# Editing a minibinder against a Parcubacteria acetyltransferase

The target is an acetyltransferase from the Parcubacteria group.

Target sequence: MDIDTRAFSIPVRRSVELRFIQSEEAGALYALVDKNRAYLEKWLPWVPEQKGQADSLENIRKRIERAQAGEMLDLGIYRDGELIGSIGFSRIVREHKKASIGYWISEELQGKGIMTDCVHALVTYGFKELHLHRIRIQCSVNNKKSAAIPERLGFIFEGTAREDELLGDHFESSKVYGILEHEWKSGNRK

Starting binder sequence: LSVLELMGYMSRPERKYFIFYLSRLMAAEAKIASGEATKEEKEDAEDLREMIGAALEEAREEAAKQ

Modelled complex:
Amino acid sequence: MDIDTRAFSIPVRRSVELRFIQSEEAGALYALVDKNRAYLEKWLPWVPEQKGQADSLENIRKRIERAQAGEMLDLGIYRDGELIGSIGFSRIVREHKKASIGYWISEELQGKGIMTDCVHALVTYGFKELHLHRIRIQCSVNNKKSAAIPERLGFIFEGTAREDELLGDHFESSKVYGILEHEWKSGNRK
Amino acid sequence: LSVLELMGYMSRPERKYFIFYLSRLMAAEAKIASGEATKEEKEDAEDLREMIGAALEEAREEAAKQ
């Protein structure tokens, strides 16, 4: 894809938008992850490896590089211009017109519907603008808040991926949710 | 068309998300009516009304196609 990462935006609602995190924001990204570290480490195996601003800078560079390659579209969530979390297509498989979504938000901003609205906007973008056929969300069987999001949005529960991730010192199972393009914004009910 | 009738023109994901908006708006309106809503909660209610309005308009457009 040929993306102008500084101009790219997906509007979500008033005061909330999805944008690329830029290299000069590495300090802000690190600070946000570090502030939420205890919470995020429960669910996200990559968090322990974020040990300083240099790691966040490398993360940002990889996001931009992979987005230009069409493999990923991993964005920051901004509320009133402040970075509060991340959401994106963590993996895009163009040959099969499918992608997977990953997300996290600052712990203090949970329960406000922000992430549900962000996922809705990203799914709509994926079907309408990226011409995807299928979108998937996986989340830990123990992460009820994360699982509630695809459930609210009418994703179909497809099963449990047994011991799918090494999380700390044990393997964690994941719930798998999917949605198809014709199910999402169908003019005709199915 | 009533709201219930318009929901009949929504996809299952659209209906579930619409119901989620409605539940959030009802909670916010109750706080506003009781005088307990913060400025942020009042602003969020405005956003919810706009999103609900947009969803209903899309349903009306879909109904007009049939």

All structures and outcomes here are computed predictions, plausible but not confirmed by measurement.

## Helix 2 and the target surface around Arg152

The first mutant changes glutamate 14 to glutamine and lysine 16 to tyrosine, both in helix 2 of the binder. Predicted affinity decreases relative to the starting design. Binder Glu14 lies against target Lys185 in a salt bridge, whereas the neutral Gln14 only grazes target Ser186, and binder Glu58 also loses its bridge to Lys185. Tyr16 keeps the lysine's contacts with target Arg152 and Gly154 and adds Leu153. The lost charge pairing is a plausible cause, although the two edits cannot be separated. The starting design remains the running best.

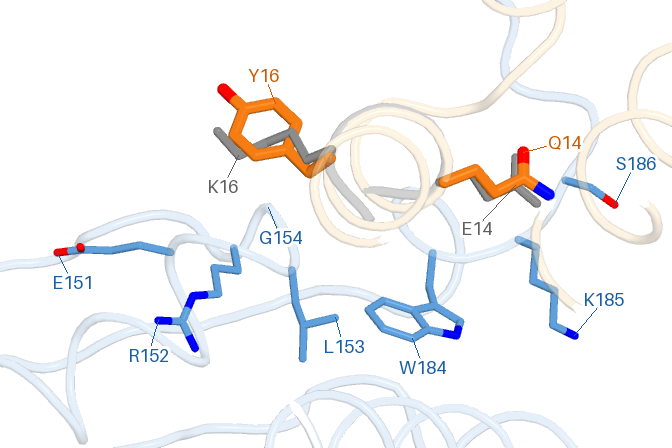
Glutamate 14 to glutamine and lysine 16 to tyrosine, with old side chains in gray, new ones in orange, and target residues including Arg152 and Lys185 in blue. Here and below, any dashes link polar atoms that lie close in one sampled model; the discussion ignores those that don't recur across predictions.

The next mutant changes phenylalanine 20 to aspartate and alanine 27 to lysine, further along helix 2. This pair is expected to help. Binder Phe20 rests on target Gly113, Thr116 and Arg152, while Asp20 touches only Arg152 but forms a salt bridge with it. Position 27 has no lasting target contact before or after. A carboxylate may suit this arginine better than an aromatic ring does, though neither edit is tested alone. Both enter the running best.

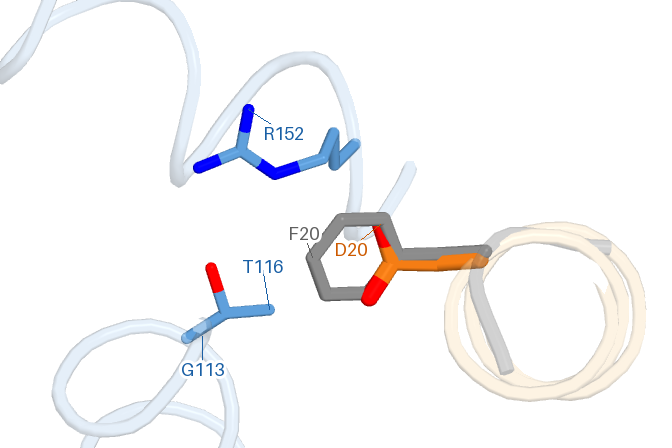
Phenylalanine 20 to aspartate, beside target Gly113, Thr116 and Arg152.

## Helix 3 and target Arg14

Changing aspartate 47 to glutamine in binder helix 3 increases predicted affinity. Both side chains lie against target Arg13 and Arg14, but the glutamine trades a salt bridge with Arg14 for a hydrogen bond to its backbone. Elsewhere, binder Ser11 and Glu14 gain contact with target Lys185, and Glu14 gains a hydrogen bond to the backbone of target Ser186. The benefit may come from the longer amide side chain, from these distant adjustments, or from both. Gln47 is carried forward.

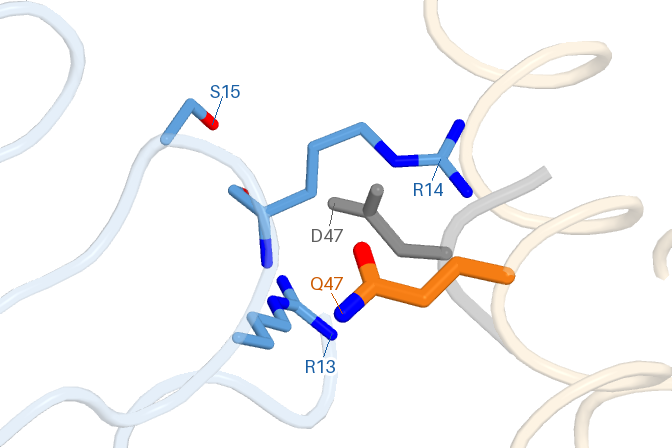
Aspartate 47 to glutamine, with target Arg13, Arg14 and Ser15.

In the same helix, glutamate 46 to tyrosine is combined with glutamate 50 to arginine. Predicted affinity decreases sharply. In the running best, binder Glu46 only brushes target Arg14, while Glu50 forms a salt bridge with it. The mutant cannot be placed reliably on the target, so its contacts are unknown. Removing two acids and adding a positive charge near an arginine probably turns attraction into repulsion. Neither edit is kept.

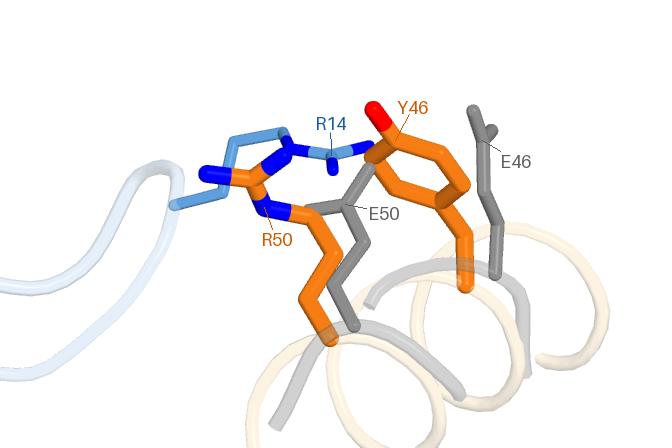
Glutamate 46 to tyrosine and glutamate 50 to arginine near target Arg14, with the mutant laid onto the earlier design's pose.

## Positions near the target's C-terminal loop

Glutamate 14 to proline, near the start of binder helix 2, is expected to hurt badly. The glutamate contacts target Lys185 and Ser186, with hydrogen bonds to both the backbone and the side chain of the serine. With proline, no dependable binding arrangement emerges. Proline has neither a polar side chain nor a backbone amide hydrogen, so the loss of these bonds is a likely explanation. Glu14 stays.

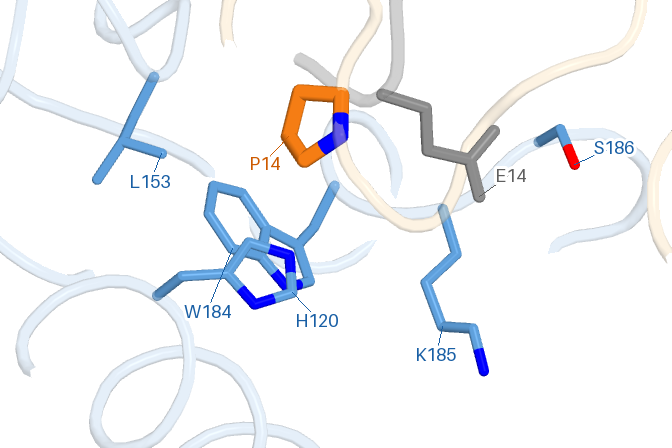
Glutamate 14 to proline, laid onto the earlier design's pose beside target Trp184, Lys185 and Ser186.

At the far end of binder helix 3, the next mutant changes lysine 65 to phenylalanine. Its predicted affinity decreases. Neither side chain holds a steady contact with the target, so the contacts do not explain the result. The running best keeps Lys65.

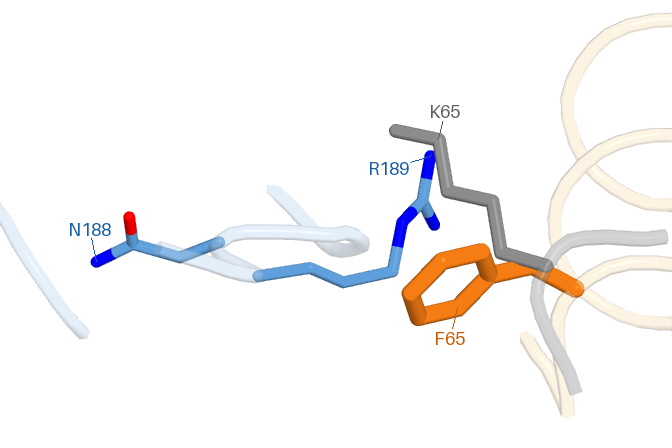
Lysine 65 to phenylalanine, with target Asn188 and Arg189.

## The patch at target Asp117 and the interface margins

With arginine 24 changed to valine in binder helix 2, predicted affinity decreases steeply. Arg24 sits against target Gly113 and forms a salt bridge with target Asp117, despite the nearby positive charge of target Arg13. The valine mutant has no trustworthy pose. A short, nonpolar side chain cannot replace the bridge, which appears to matter more than any relief from repulsion. The edit is dropped.

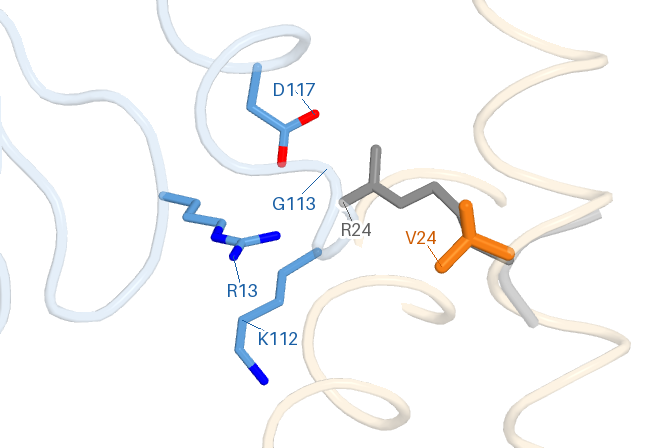
Arginine 24 to valine, laid onto the earlier design's pose among target Arg13, Lys112, Gly113 and Asp117.

Lysine 39 to glutamate, in binder helix 3, leaves predicted affinity essentially unchanged. Neither residue engages the target consistently, which probably explains why even a charge reversal is tolerated. The running best stays as it is.

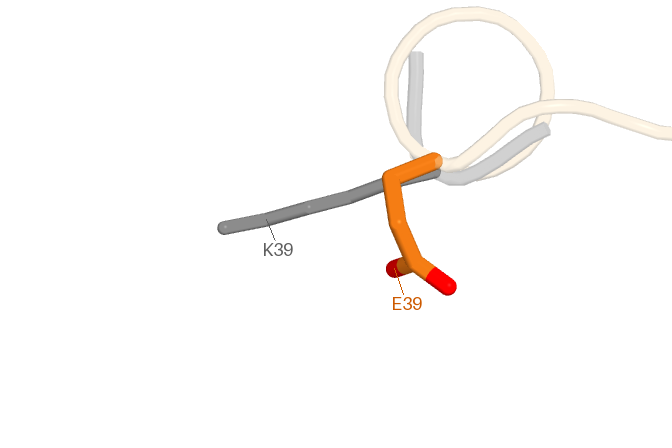
Lysine 39 to glutamate, with no target residue close enough to be drawn.

The next mutant combines proline 13 to alanine and leucine 22 to alanine in helix 2 with glutamine 47 to aspartate in helix 3. Together, the edits are expected to help. Binder Pro13 touches target Gly154, Glu183 and Trp184, of which Ala13 keeps only Trp184. Position 22 has no persistent target contact in either form. Asp47 restores the salt bridge to target Arg14 in place of the backbone hydrogen bond and no longer touches target Arg13, which gains a salt bridge from binder Asp44.

Better charge pairing along helix 3 may contribute, but glutamine is favored over aspartate when position 47 is edited alone, so the gain cannot be assigned to that reversal. All three edits pass into the running best.

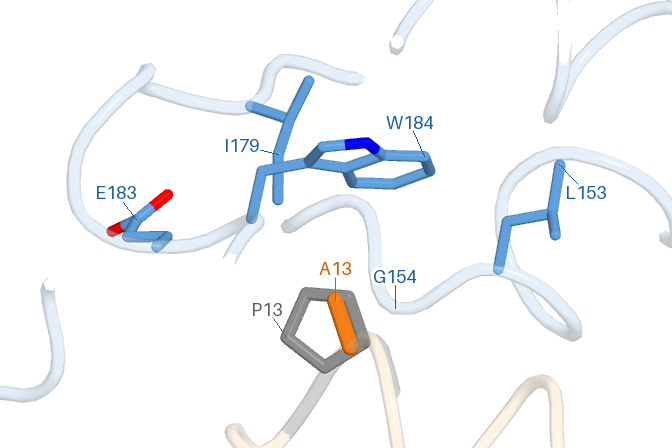
Proline 13 to alanine, with target residues including Gly154, Glu183 and Trp184.

## The helix 2 face and its neighboring segments

Glutamate 14 to valine in the binder brings a large decrease in predicted affinity. Valine still touches target Lys185 but lacks the glutamate's hydrogen bond to the backbone of target Ser186. The surrounding contacts also rearrange. Binder Ser11 moves its hydrogen bond from the backbone of target Trp184 to that of Lys185, binder Lys16 leaves target Arg152, and binder Tyr17 leaves target Thr116.

A new backbone hydrogen bond between binder Tyr9 and target Gly187, and a contact between binder Ala13 and target Gly154, evidently do not compensate. The polar glutamate may hold helix 2 in register in a way that packing alone cannot. It remains in the running best.

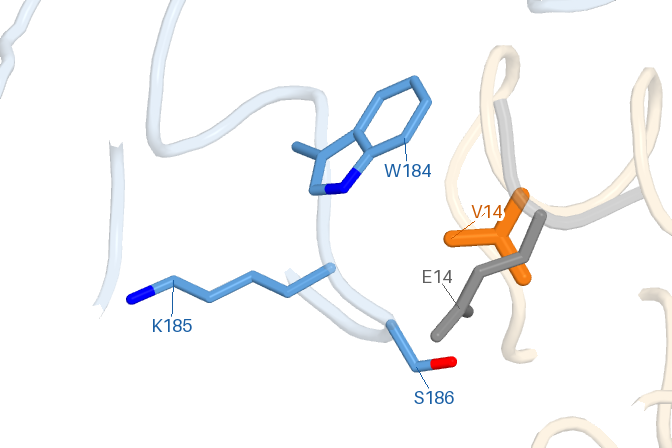
Glutamate 14 to valine, beside target Trp184, Lys185 and Ser186.

Arginine 24 to leucine in helix 2, paired with glutamate 40 to aspartate in helix 3, is expected to hurt severely. The binder adopts a different pose. Where Arg24 engages target Gly113 and Asp117, Leu24 instead lies against target Arg152. Binder Glu40 has only a marginal contact with target Arg79, whereas Asp40 forms a salt bridge with target Lys144. The edits are not separated here, but the earlier valine mutant at position 24 suggests that losing the Asp117 bridge could be enough to dislodge the binder. Both are discarded.

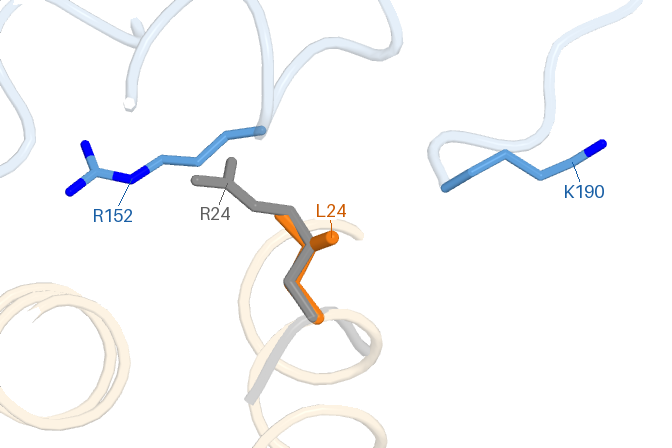
Arginine 24 to leucine near target Arg152 and Lys190, with the old binder laid onto the new pose.

The next mutant changes arginine 24 to glutamine alone, and predicted affinity again decreases greatly. No reliable pose replaces the one in which the arginine meets target Gly113 and Asp117. Glutamine is polar and fairly long, but uncharged. Taken with valine and leucine, it suggests that this position needs the charge and reach of arginine, which the running best retains.

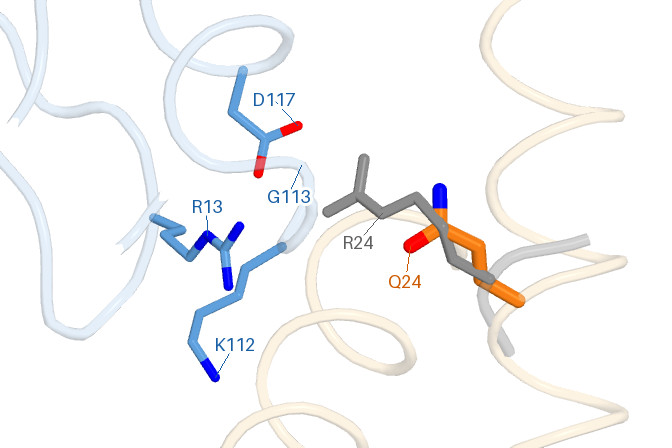
Arginine 24 to glutamine, with target Arg13, Lys112, Gly113 and Asp117.

Tyrosine 9 to glutamate in binder helix 1 comes together with serine 11 to leucine in the following loop. The pair is expected to hurt substantially. Tyr9 only skims target Ser186, but Ser11 hydrogen bonds to the backbone of target Trp184 and touches Lys185. Neither replacement keeps a stable contact, and the pose shifts. Binder Arg12, Ala13 and Glu14 lose contacts with target Gly154, Trp184 and Lys185, respectively, while binder Arg15 picks up target Lys185 and Ser186, and binder Tyr17 meets Trp184. A small hydroxyl side chain may fit against this backbone where leucine cannot, although the edit at position 9 may share responsibility. The running best is unchanged.

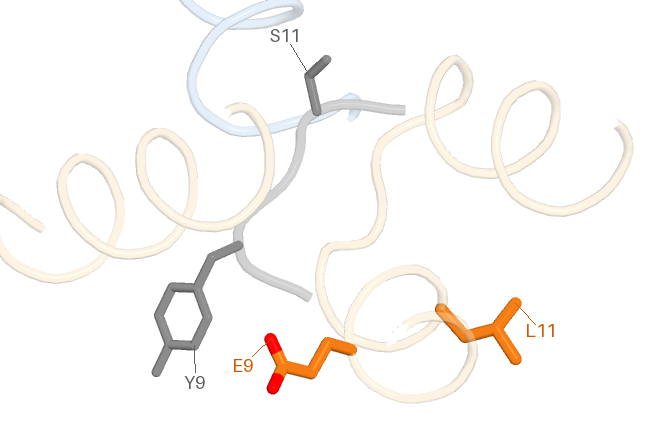
Tyrosine 9 to glutamate and serine 11 to leucine, with the old binder laid onto the new pose and no target residue near enough to draw.

Another mutant changes glutamate 14 to arginine and lysine 16 to arginine in helix 2, along with methionine 51 to valine in helix 3. Predicted affinity decreases by a wide margin. In the running best, binder Glu14 engages target Lys185 and Ser186, Lys16 lies on target Arg152 and Gly154, and Met51 just reaches target Asp117. The mutant's placement is too uncertain to assign contacts. A positive charge facing Lys185 is plausibly unfavorable, and every other mutant lacking Glu14 also fares worse, but the other two edits may contribute. None is carried forward.

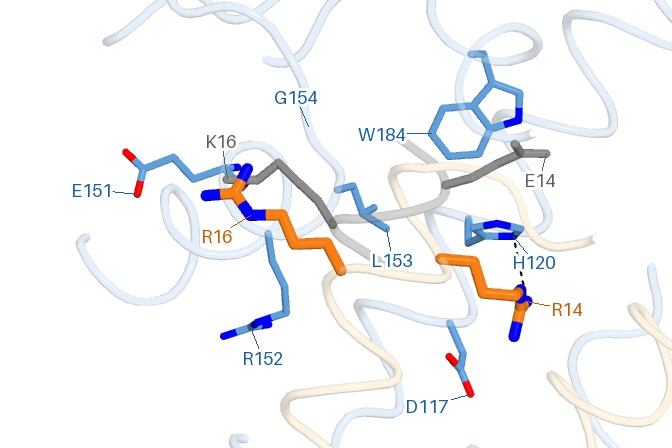
Glutamate 14 to arginine and lysine 16 to arginine, with target residues including Arg152, Gly154 and Trp184.

Serine 23 to glycine, in binder helix 2, is expected to make little difference. Neither residue has a sustained target contact. Elsewhere, binder Asp47 gains a hydrogen bond to the backbone of target Arg14, while binder Glu62 loses its salt bridge to target Arg189, changes that may roughly cancel. The running best keeps Ser23.

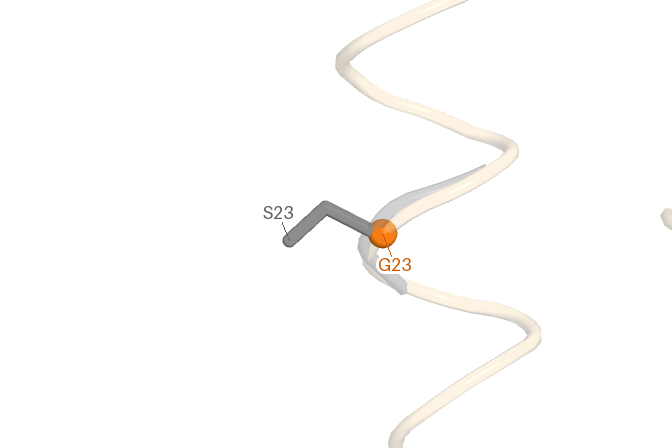
Serine 23 to glycine, with no target residue within drawing distance.

## The interface as a whole

The best design overall carries proline 13 to alanine, phenylalanine 20 to aspartate, leucine 22 to alanine and alanine 27 to lysine, with position 47 back at its original aspartate. Its predicted affinity is far higher than that of the starting design, and its interface is modelled with confidence.

Final binder sequence: LSVLELMGYMSRAERKYFIDYASRLMKAEAKIASGEATKEEKEDAEDLREMIGAALEEAREEAAKQ

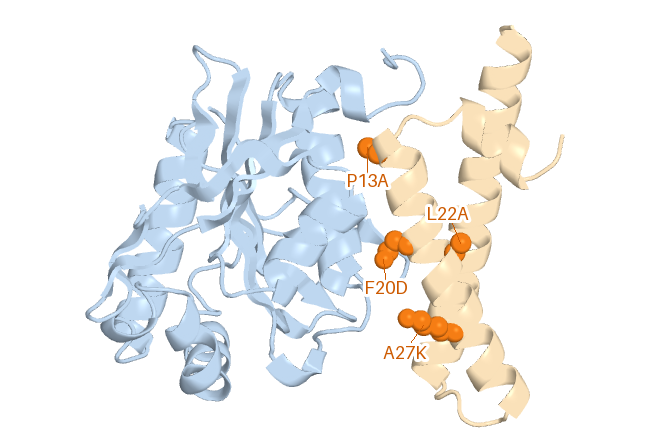
The final complex, with the target in pale blue, the binder in pale orange, and side chains that differ from the start as orange spheres.

The predictions favor a binder that matches the target's charges locally. On helix 2, this means arginine at position 24 for target Asp117 and, on the evidence of a paired edit, aspartate at position 20 for target Arg152. On helix 3, acids meet the target's arginines: binder Asp44 pairs with Arg13 and Arg79, Glu46 and Asp47 with Arg14, and Glu62 with Arg189. Glutamine also serves at position 47.

The favored design also hydrogen bonds to the target's backbone, through binder Ser11 to Trp184, Arg12 to Gly154 and Glu14 to Ser186. Glutamate is preferred at position 14, and a small polar residue probably at 11, while alanine suffices at 13. Binder Lys16 lies along target Arg152 and Gly154. Binder Tyr17 nestles against target Thr116, His120 and Leu153 and hydrogen bonds to Asp117, though no mutant tests it.

The predictions argue most clearly against uncharged residues at position 24 and against replacing Glu14. Combined edits also warn against a bulky nonpolar residue at position 11 and against exchanging the acids near target Arg14 for aromatic or basic side chains. Binder positions 23 and 39 tolerate the edits tried, but phenylalanine at 65 shows that an edit without steady target contacts can still lower predicted affinity.